Side-chain swaps in a minibinder against a SAM-dependent chlorinase/fluorinase

The target is a SAM-dependent chlorinase/fluorinase from Bacteroidota, possibly a single domain of it, with this sequence: MSPECTKNITIFDYAKFTKTSSISVPIITLTTDLGTKDYYVGSLKGAILSQSPEATIVDITHEIKPFDMLQASIVMRNTYRDFPKGTIHIIGVNPDVTEESRHLVVSIHEQYFIMPDNGMFSLIFDSVADEVVALTLQQRTEMLSFPTKDIYVTAAAHLARGGSPNVIGKPVKDLAELVMFRAVSEERLIRGMAVYIDHYGNVLTNIDSKLFKQFIKYPNFSIQLRRSEYEIKEISKTYGDVPNGEKLALFGTTGFLEISINRGDASKLLGINQSDIIRIEFYDHPNR

Its binding site consists mostly of loops, with a few helix and strand residues. We start from a 64-residue minibinder: MIDEPFRFQYRIGNNYLFRQRYTIPEGIRFRYGLVFLNPDDDLSEDDNIRRADAELQAILRAQQ

A model of the two together, with the target as the first chain:
């Protein structure tokens, strides 16, 4: 190496040193529908390490059902808060490969989320993003066939070395809209629906605790399932608040109302399927 | 330029995903509709998709 090459590094070395002394080890999380049977996850991790050798790669899950954006959103919504500031989340579920498709870097809660522009943002977050860019990264070869590996990894590596999102994308404000049934309320009624049934048969609804709390002025309520014989008149704190085999309702870590059976499968035993209407009626005096 | 109708994309369990393509000066954009519907086993897949589409239209009208 010639002496002239070493002279040009001094200014950059100072900036890198200052930046390095304030930068923690990068964490890159993976949430995908690729499964673990085939080579895709291994290839994805190899691509990450080739571009960010010091990254800590954390598998959230690879067992999202193919294309299932709702499942991916629920998983991400329930896990991102456990990660430190600066964490970079790759959400490789249903990335569209067409020229019209947008891929996003979302800056929110002092973390980064690299994800398709498919309406998933509103399922994960309750607030507006601090910044959103639509990725403009170009592959040096043909049209993309694996955007998670070909685009999202490169974006993650750029962020991991302290790069600004504006270098790899164009600011946007017009995220894809998502139209779906939302819980609605009237003076004495909340009408929501079952939206997710977990592995244990617990039934998650779209009735959030903030909406429920607007009705706390009423001393009584009834959560009405499919039939009048299946109703719940109180909110439990834990599954054990009721006897084994008894139905209960609680607000879990998701912040949404859950219908469960203590040590039982609520979906099967109560006959609740995804899309079933869940009603909460409020009243001043016990309804007979 | 007029908005295209929502078109069915795929179904996973009781989740029916629809997508609407529309154009703004900045380019092409998409709007998504997610409908939860218990399929009727006595109906064809196409008939159940039509039921899900009808529910999506009802949701859109209610949110206007």
């Amino acid at each position: 190496m010639s002496p002239e090459c070493t002279k040009n590094i001094t200014i950059f070395d100072y900036a890198k040193f200052t930046k390095t002394s304030s930068i923690s080890v990068p964490i890159i999380t993976l949430t995908t529908d690729l499964g673990t049977k085939d080579y895709y996850v291994g290839s994805l991790k190899g691509a990450i390490l080739s571009q960010s050798p010091e990254a800590t790669i954390v598998d959230i899950t690879h067992e999202i059902k193919p294309f299932d954006m709702l499942q991916a959103s629920i998983v991400m919504r329930n896990t991102y808060r456990d990660f430190p500031k600066g964490t970079i989340h790759i959400i490789g579920v249903n990335p569209d490969v067409t020229e019209e498709s947008r891929h996003l870097v979302v800056s929110i809660h002092e973390q980064y989320f690299i994800m398709p522009d498919n309406g998933m943002f509103s399922l994960i977050f309750d607030s507006v993003a601090d910044e959103v860019v639509a990725l403009t990264l170009q592959q040096r070869t043909e049209m993309l066939s694996f955007p998670t590996k070909d685009i999202y990894v490169t974006a993650a590596a750029h962020l991991a070395r302290g790069g600004s999102p504006n270098v790899i994308g164009k600011p946007v404000k017009d995220l894809a809209e998502l139209v779906m049934f939302r819980a609605v309320s009237e003076e004495r009624l909340i009408r929501g629906m079952a939206v997710y049934i977990d592995h244990y048969g617990n039934v998650l609804t779209n009735i959030d605790s903030k909406l429920f709390k607007q009705f706390i002025k009423y001393p009584n309520f009834s959560i009405q399932l499919r039939r009048s014989e299946y109703e719940i008149k109180e909110i439990s704190k834990t599954y054990g608040d009721v006897p084994n085999g008894e139905k209960l309702a609680l607000f879990g870590t998701t912040g949404f109302l859950e219908i469960s059976i203590n040590r039982g499968d609520a979906s099967k035993l109560l006959g609740i399927n995804q899309s079933d209407i869940i009603r909460i009626e409020f009243y001043d005096h016990p309804n007979r | 330029m007029i908005d295209e109708p929502f078109r069915f994309q795929y179904r996973i369990g009781n989740n029916y995903l629809f997508r609407q393509r529309y154009t703004i000066p900045e380019g092409i954009r998409f709007r998504y509709g997610l409908v939860f519907l218990n399929p009727d086993d006595d109906l064809s897949e196409d008939d159940n998709i039509r039921r899900a589409d009808a529910e999506l239209q009802a949701i859109l009208r209610a949110q206007q």

The binder's third strand pairs with the backbone of target Glu177 and Val179, and its helix covers target Val179 to Phe181. Its first two strands and their connecting loop reach target Lys65 to Met69 and Gln274.

All structures and outcomes here are computed, and none has been measured. Each design makes one swap in the binder and is compared with the reference, the best design so far.

For this binder, L34P is predicted to hinder binding. Leu34, in the third strand, shares a backbone hydrogen bond with target Val179, whereas the proline design cannot be placed reliably on the target. Proline has no amide hydrogen and fits strands poorly, so it probably disrupts the pairing.

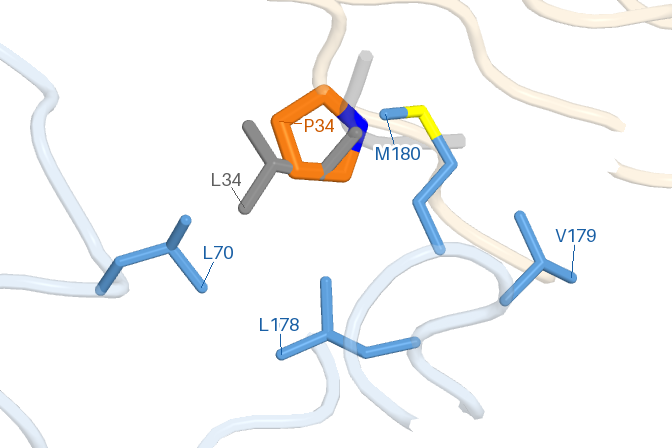
L34P beside target Leu70, Val179 and Met180, with the old side chain gray, the new one orange and target residues blue. Here and below, any dashes link polar atoms that lie close in one sampled model; a bond that most other predictions lack is treated as absent in the text.

With N14T, predicted affinity worsens. Asn14, in a binder loop, rests against target Gln274 and hydrogen-bonds to its backbone. With threonine, the binding mode becomes uncertain. Its shorter, branched side chain may miss that bond or distort the loop.

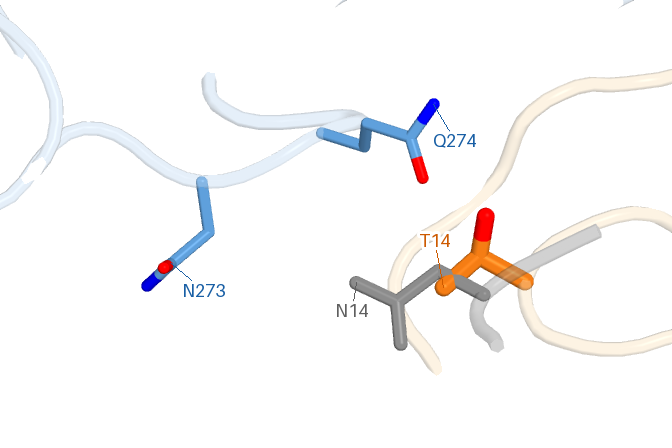
N14T beside target Asn273 and Gln274.

If R29Q is built into this binder, the target is expected to find it a far looser partner. Arg29, in the third strand, forms a salt bridge with target Asp174, although it also lies against the like-charged target Arg102. The glutamine design has no dependable placement, which suggests that the salt bridge outweighs the repulsion.

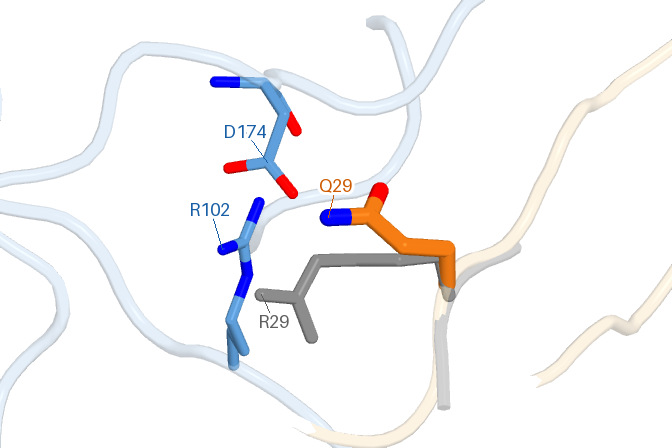
R29Q laid onto the earlier design's pose, with target Arg102 and Asp174.

Once N15R is made, the modelled interaction stays about as strong as in the reference. This second-strand position trades a hydrogen bond to target Gln274 for a salt bridge with target Asp68. It also comes near the positive target Lys65, and binder Asn38 loses its backbone hydrogen bond to target Ser275. Gains and losses plausibly cancel, and Asn15 stays.

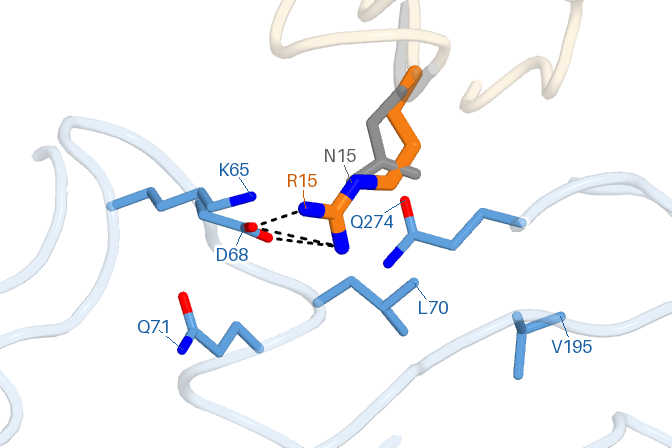
N15R among target Lys65, Asp68 and Gln274.

For this binder, I2P is predicted to help binding greatly. Neither residue at this N-terminal loop position makes lasting contact with the target, and elsewhere binder Arg31 merely stops touching target Val179. The contacts do not explain the gain, though proline might stiffen the end of the chain. This design becomes the reference, and Pro2 is carried forward.

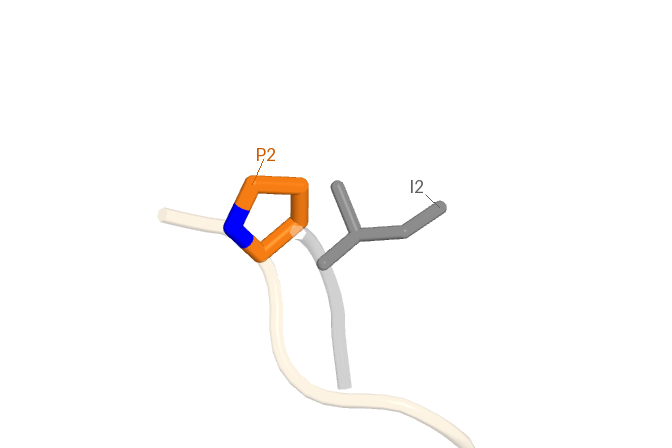
I2P, with no target residue close enough to be drawn.

With Y10F, predicted affinity is roughly maintained. In the reference, first-strand Tyr10 lies against target Phe67 and hydrogen-bonds to its backbone. Phenylalanine loses the bond but keeps the packing, so the ring seems to matter more than the hydroxyl. The reference keeps Tyr10.

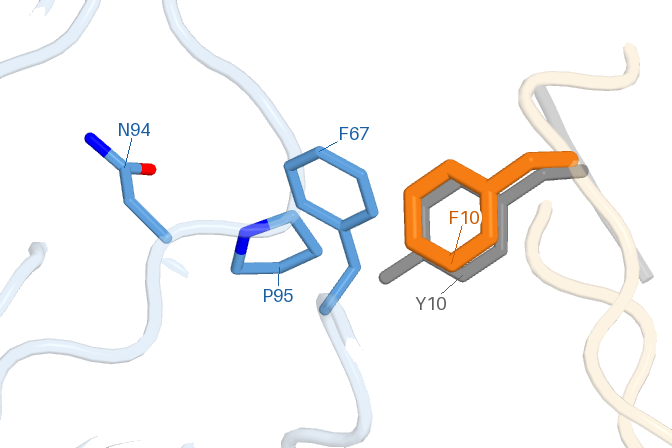
Y10F beside target Phe67, Asn94 and Pro95.

If R29L is introduced, the binder is expected to be a looser partner. Leucine still touches target Asp174 and no longer meets target Arg102, but it cannot form a salt bridge. Elsewhere, binder Arg21 gains contact with target Glu100, binder Phe30 pairs with the backbone of target Glu177, and binder Arg31 regains target Val179. These additions apparently do not repay the lost charge pair.

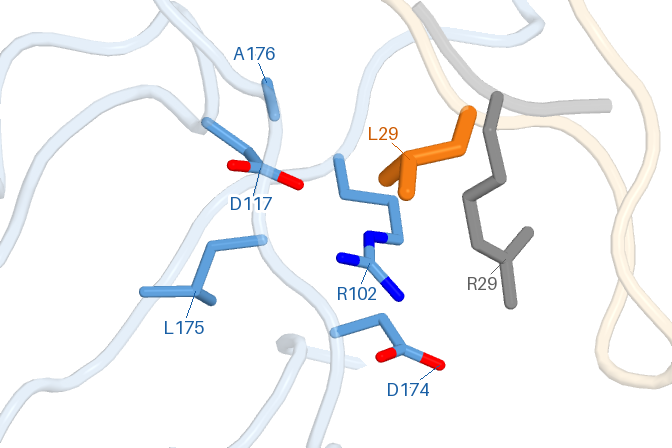
R29L near target Arg102, Asp117 and Asp174.

Once I12N is made, the computed interaction is severely undermined. Ile12, in the first strand, nestles against target Lys65, Phe67 and Asp68. Asparagine exchanges all this for a hydrogen bond to the backbone of target Pro66. Even charged residues offer carbon surface, and this patch seems to prefer nonpolar cover.

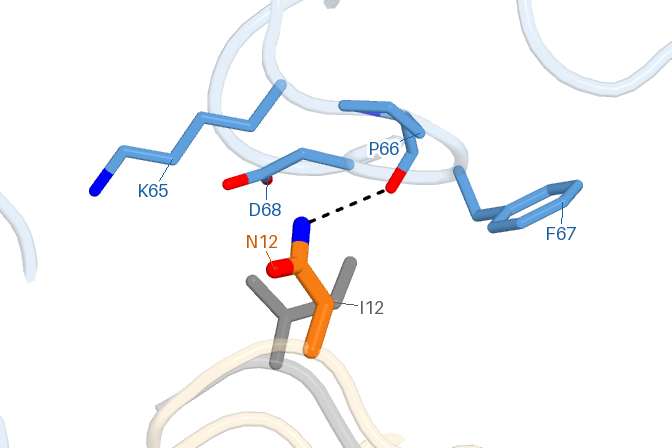
I12N beside target Lys65, Pro66, Phe67 and Asp68.

For this binder, N14L is predicted to hinder binding greatly. Leucine's side chain cannot reproduce the hydrogen bond from Asn14 to the backbone of target Gln274, and no trustworthy complex emerges. Together with the threonine result, this points to a need for asparagine's amide or for the loop shape it permits.

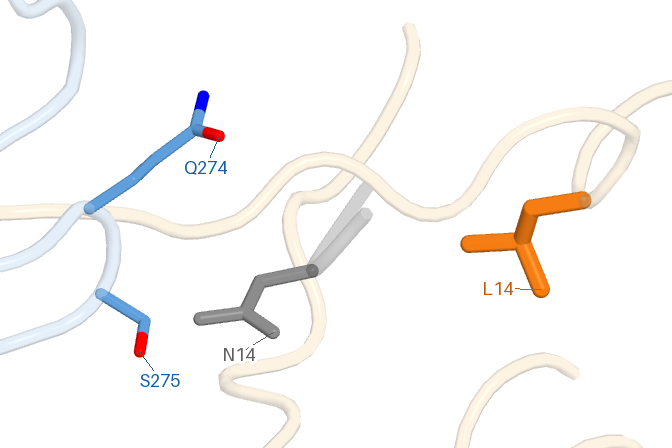
N14L laid onto the earlier design's pose, with target Gln274 and Ser275.

With R29N, predicted affinity worsens. Asparagine hydrogen-bonds to the backbone of target Asp174 in place of the salt bridge, and binder Glu26 now sits near that same negative residue. Glutamine, leucine and asparagine all remove the positive charge, the likeliest common cause of their losses.

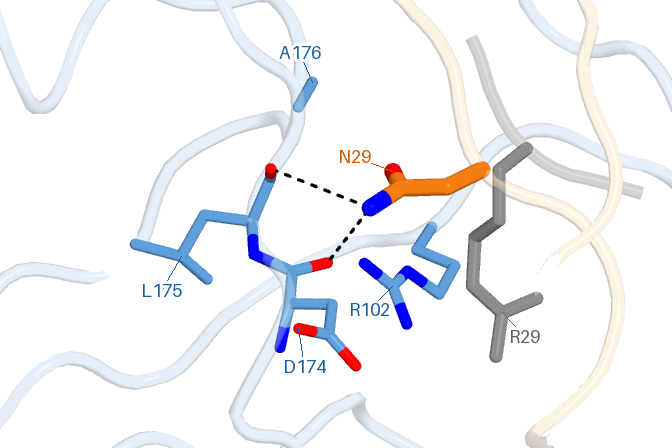
R29N near target Arg102, Asp174 and Ala176.

If I24Y is engineered in, the target is expected to find the binder a looser partner. Ile24, in the second strand, only grazes target Asp174, and tyrosine makes no persistent target contact. So small a change explains little, though the larger ring may fit the binder's own fold less well.

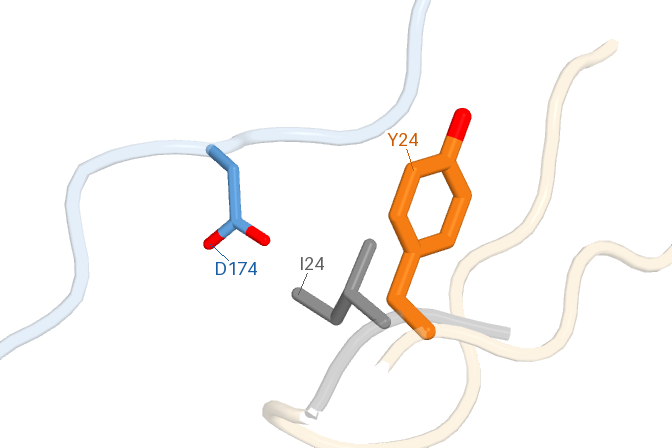
I24Y near target Asp174.

Once I59R is made, the modelled interaction is sharply weakened. Ile59, on the binder's helix, sits against target Met180 and Phe181, while the arginine design cannot be positioned with confidence. A long, charged side chain is probably costly to bury on this hydrophobic patch.

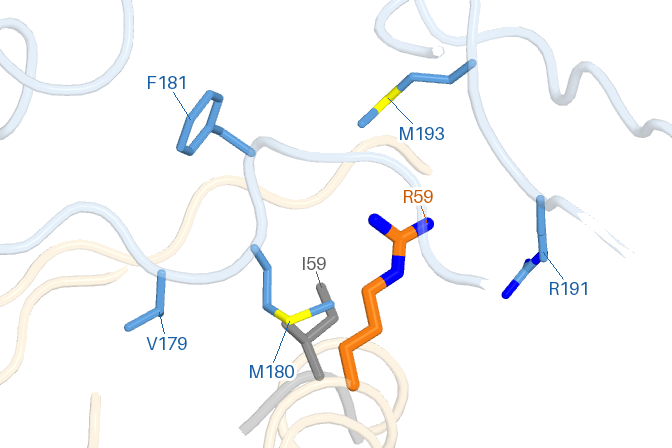
I59R near target Met180, Phe181 and Arg191.

For this binder, Y32Q is predicted to hinder binding. Glutamine keeps the third strand's backbone hydrogen bonds to target Glu177 and Val179 and still touches target Asn118, but it loses tyrosine's contact with target Ala176. The broad ring appears to add packing that strand pairing alone cannot supply.

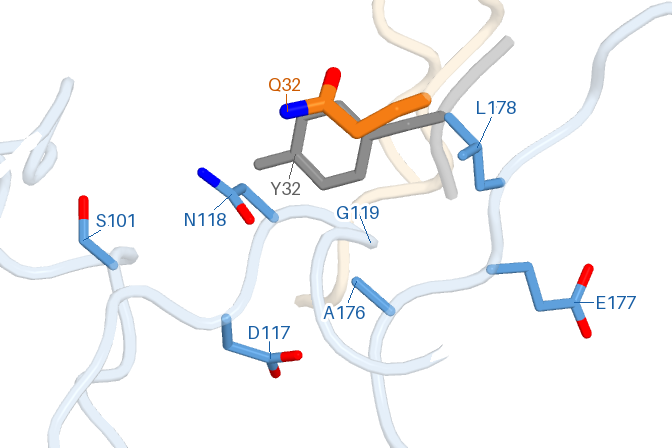
Y32Q among target Asn118, Ala176 and Glu177.

With F36L, predicted affinity improves. At this third-strand position, both side chains contact target Leu70, Met180, Met193, Val195, Gln274 and Ser275, so the partners alone do not explain the gain. The smaller, more flexible leucine may settle better into this largely hydrophobic pocket. The swap is kept in the new reference.

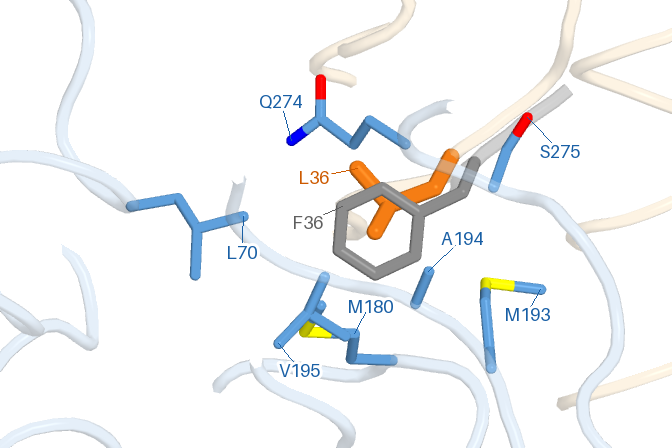
F36L among target Leu70, Met180, Met193 and Val195.

The best design overall is I2P/F36L, which has a confidently modelled interface and is predicted to bind far better than the start: MPDEPFRFQYRIGNNYLFRQRYTIPEGIRFRYGLVLLNPDDDLSEDDNIRRADAELQAILRAQQ

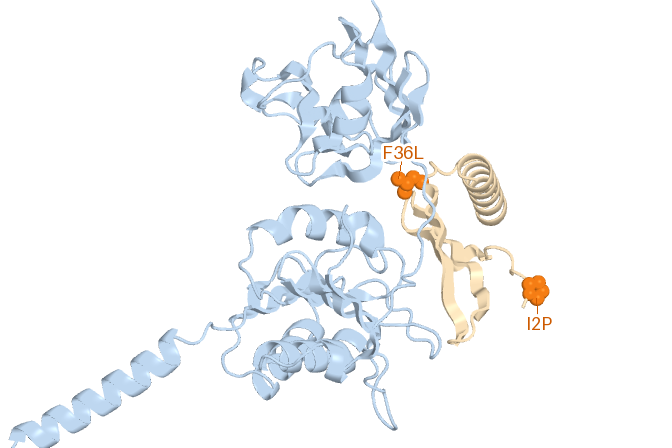
The whole final complex, with the target pale blue, the binder pale orange and the I2P/F36L side chains as orange spheres.

Against this target, the predictions favor a binder whose third strand pairs with target Glu177 and Val179, with tyrosine at binder position 32 and a strand-compatible residue such as leucine at 34. Around that pairing they favor nonpolar binder side chains: leucine over phenylalanine at 36, isoleucine at 12 and 59, and either tyrosine or phenylalanine at 10. The polar positions to preserve are binder Arg29, opposite target Asp174, and binder Asn14, at the backbone of target Gln274, while binder position 15 accepts asparagine or arginine.

Outside the main contacts, the predictions prefer binder Pro2 and Ile24, for reasons that remain unclear. They disfavor proline within the paired strand, a neutral residue at 29, and polar or charged replacements for the packing side chains at 12, 32 and 59.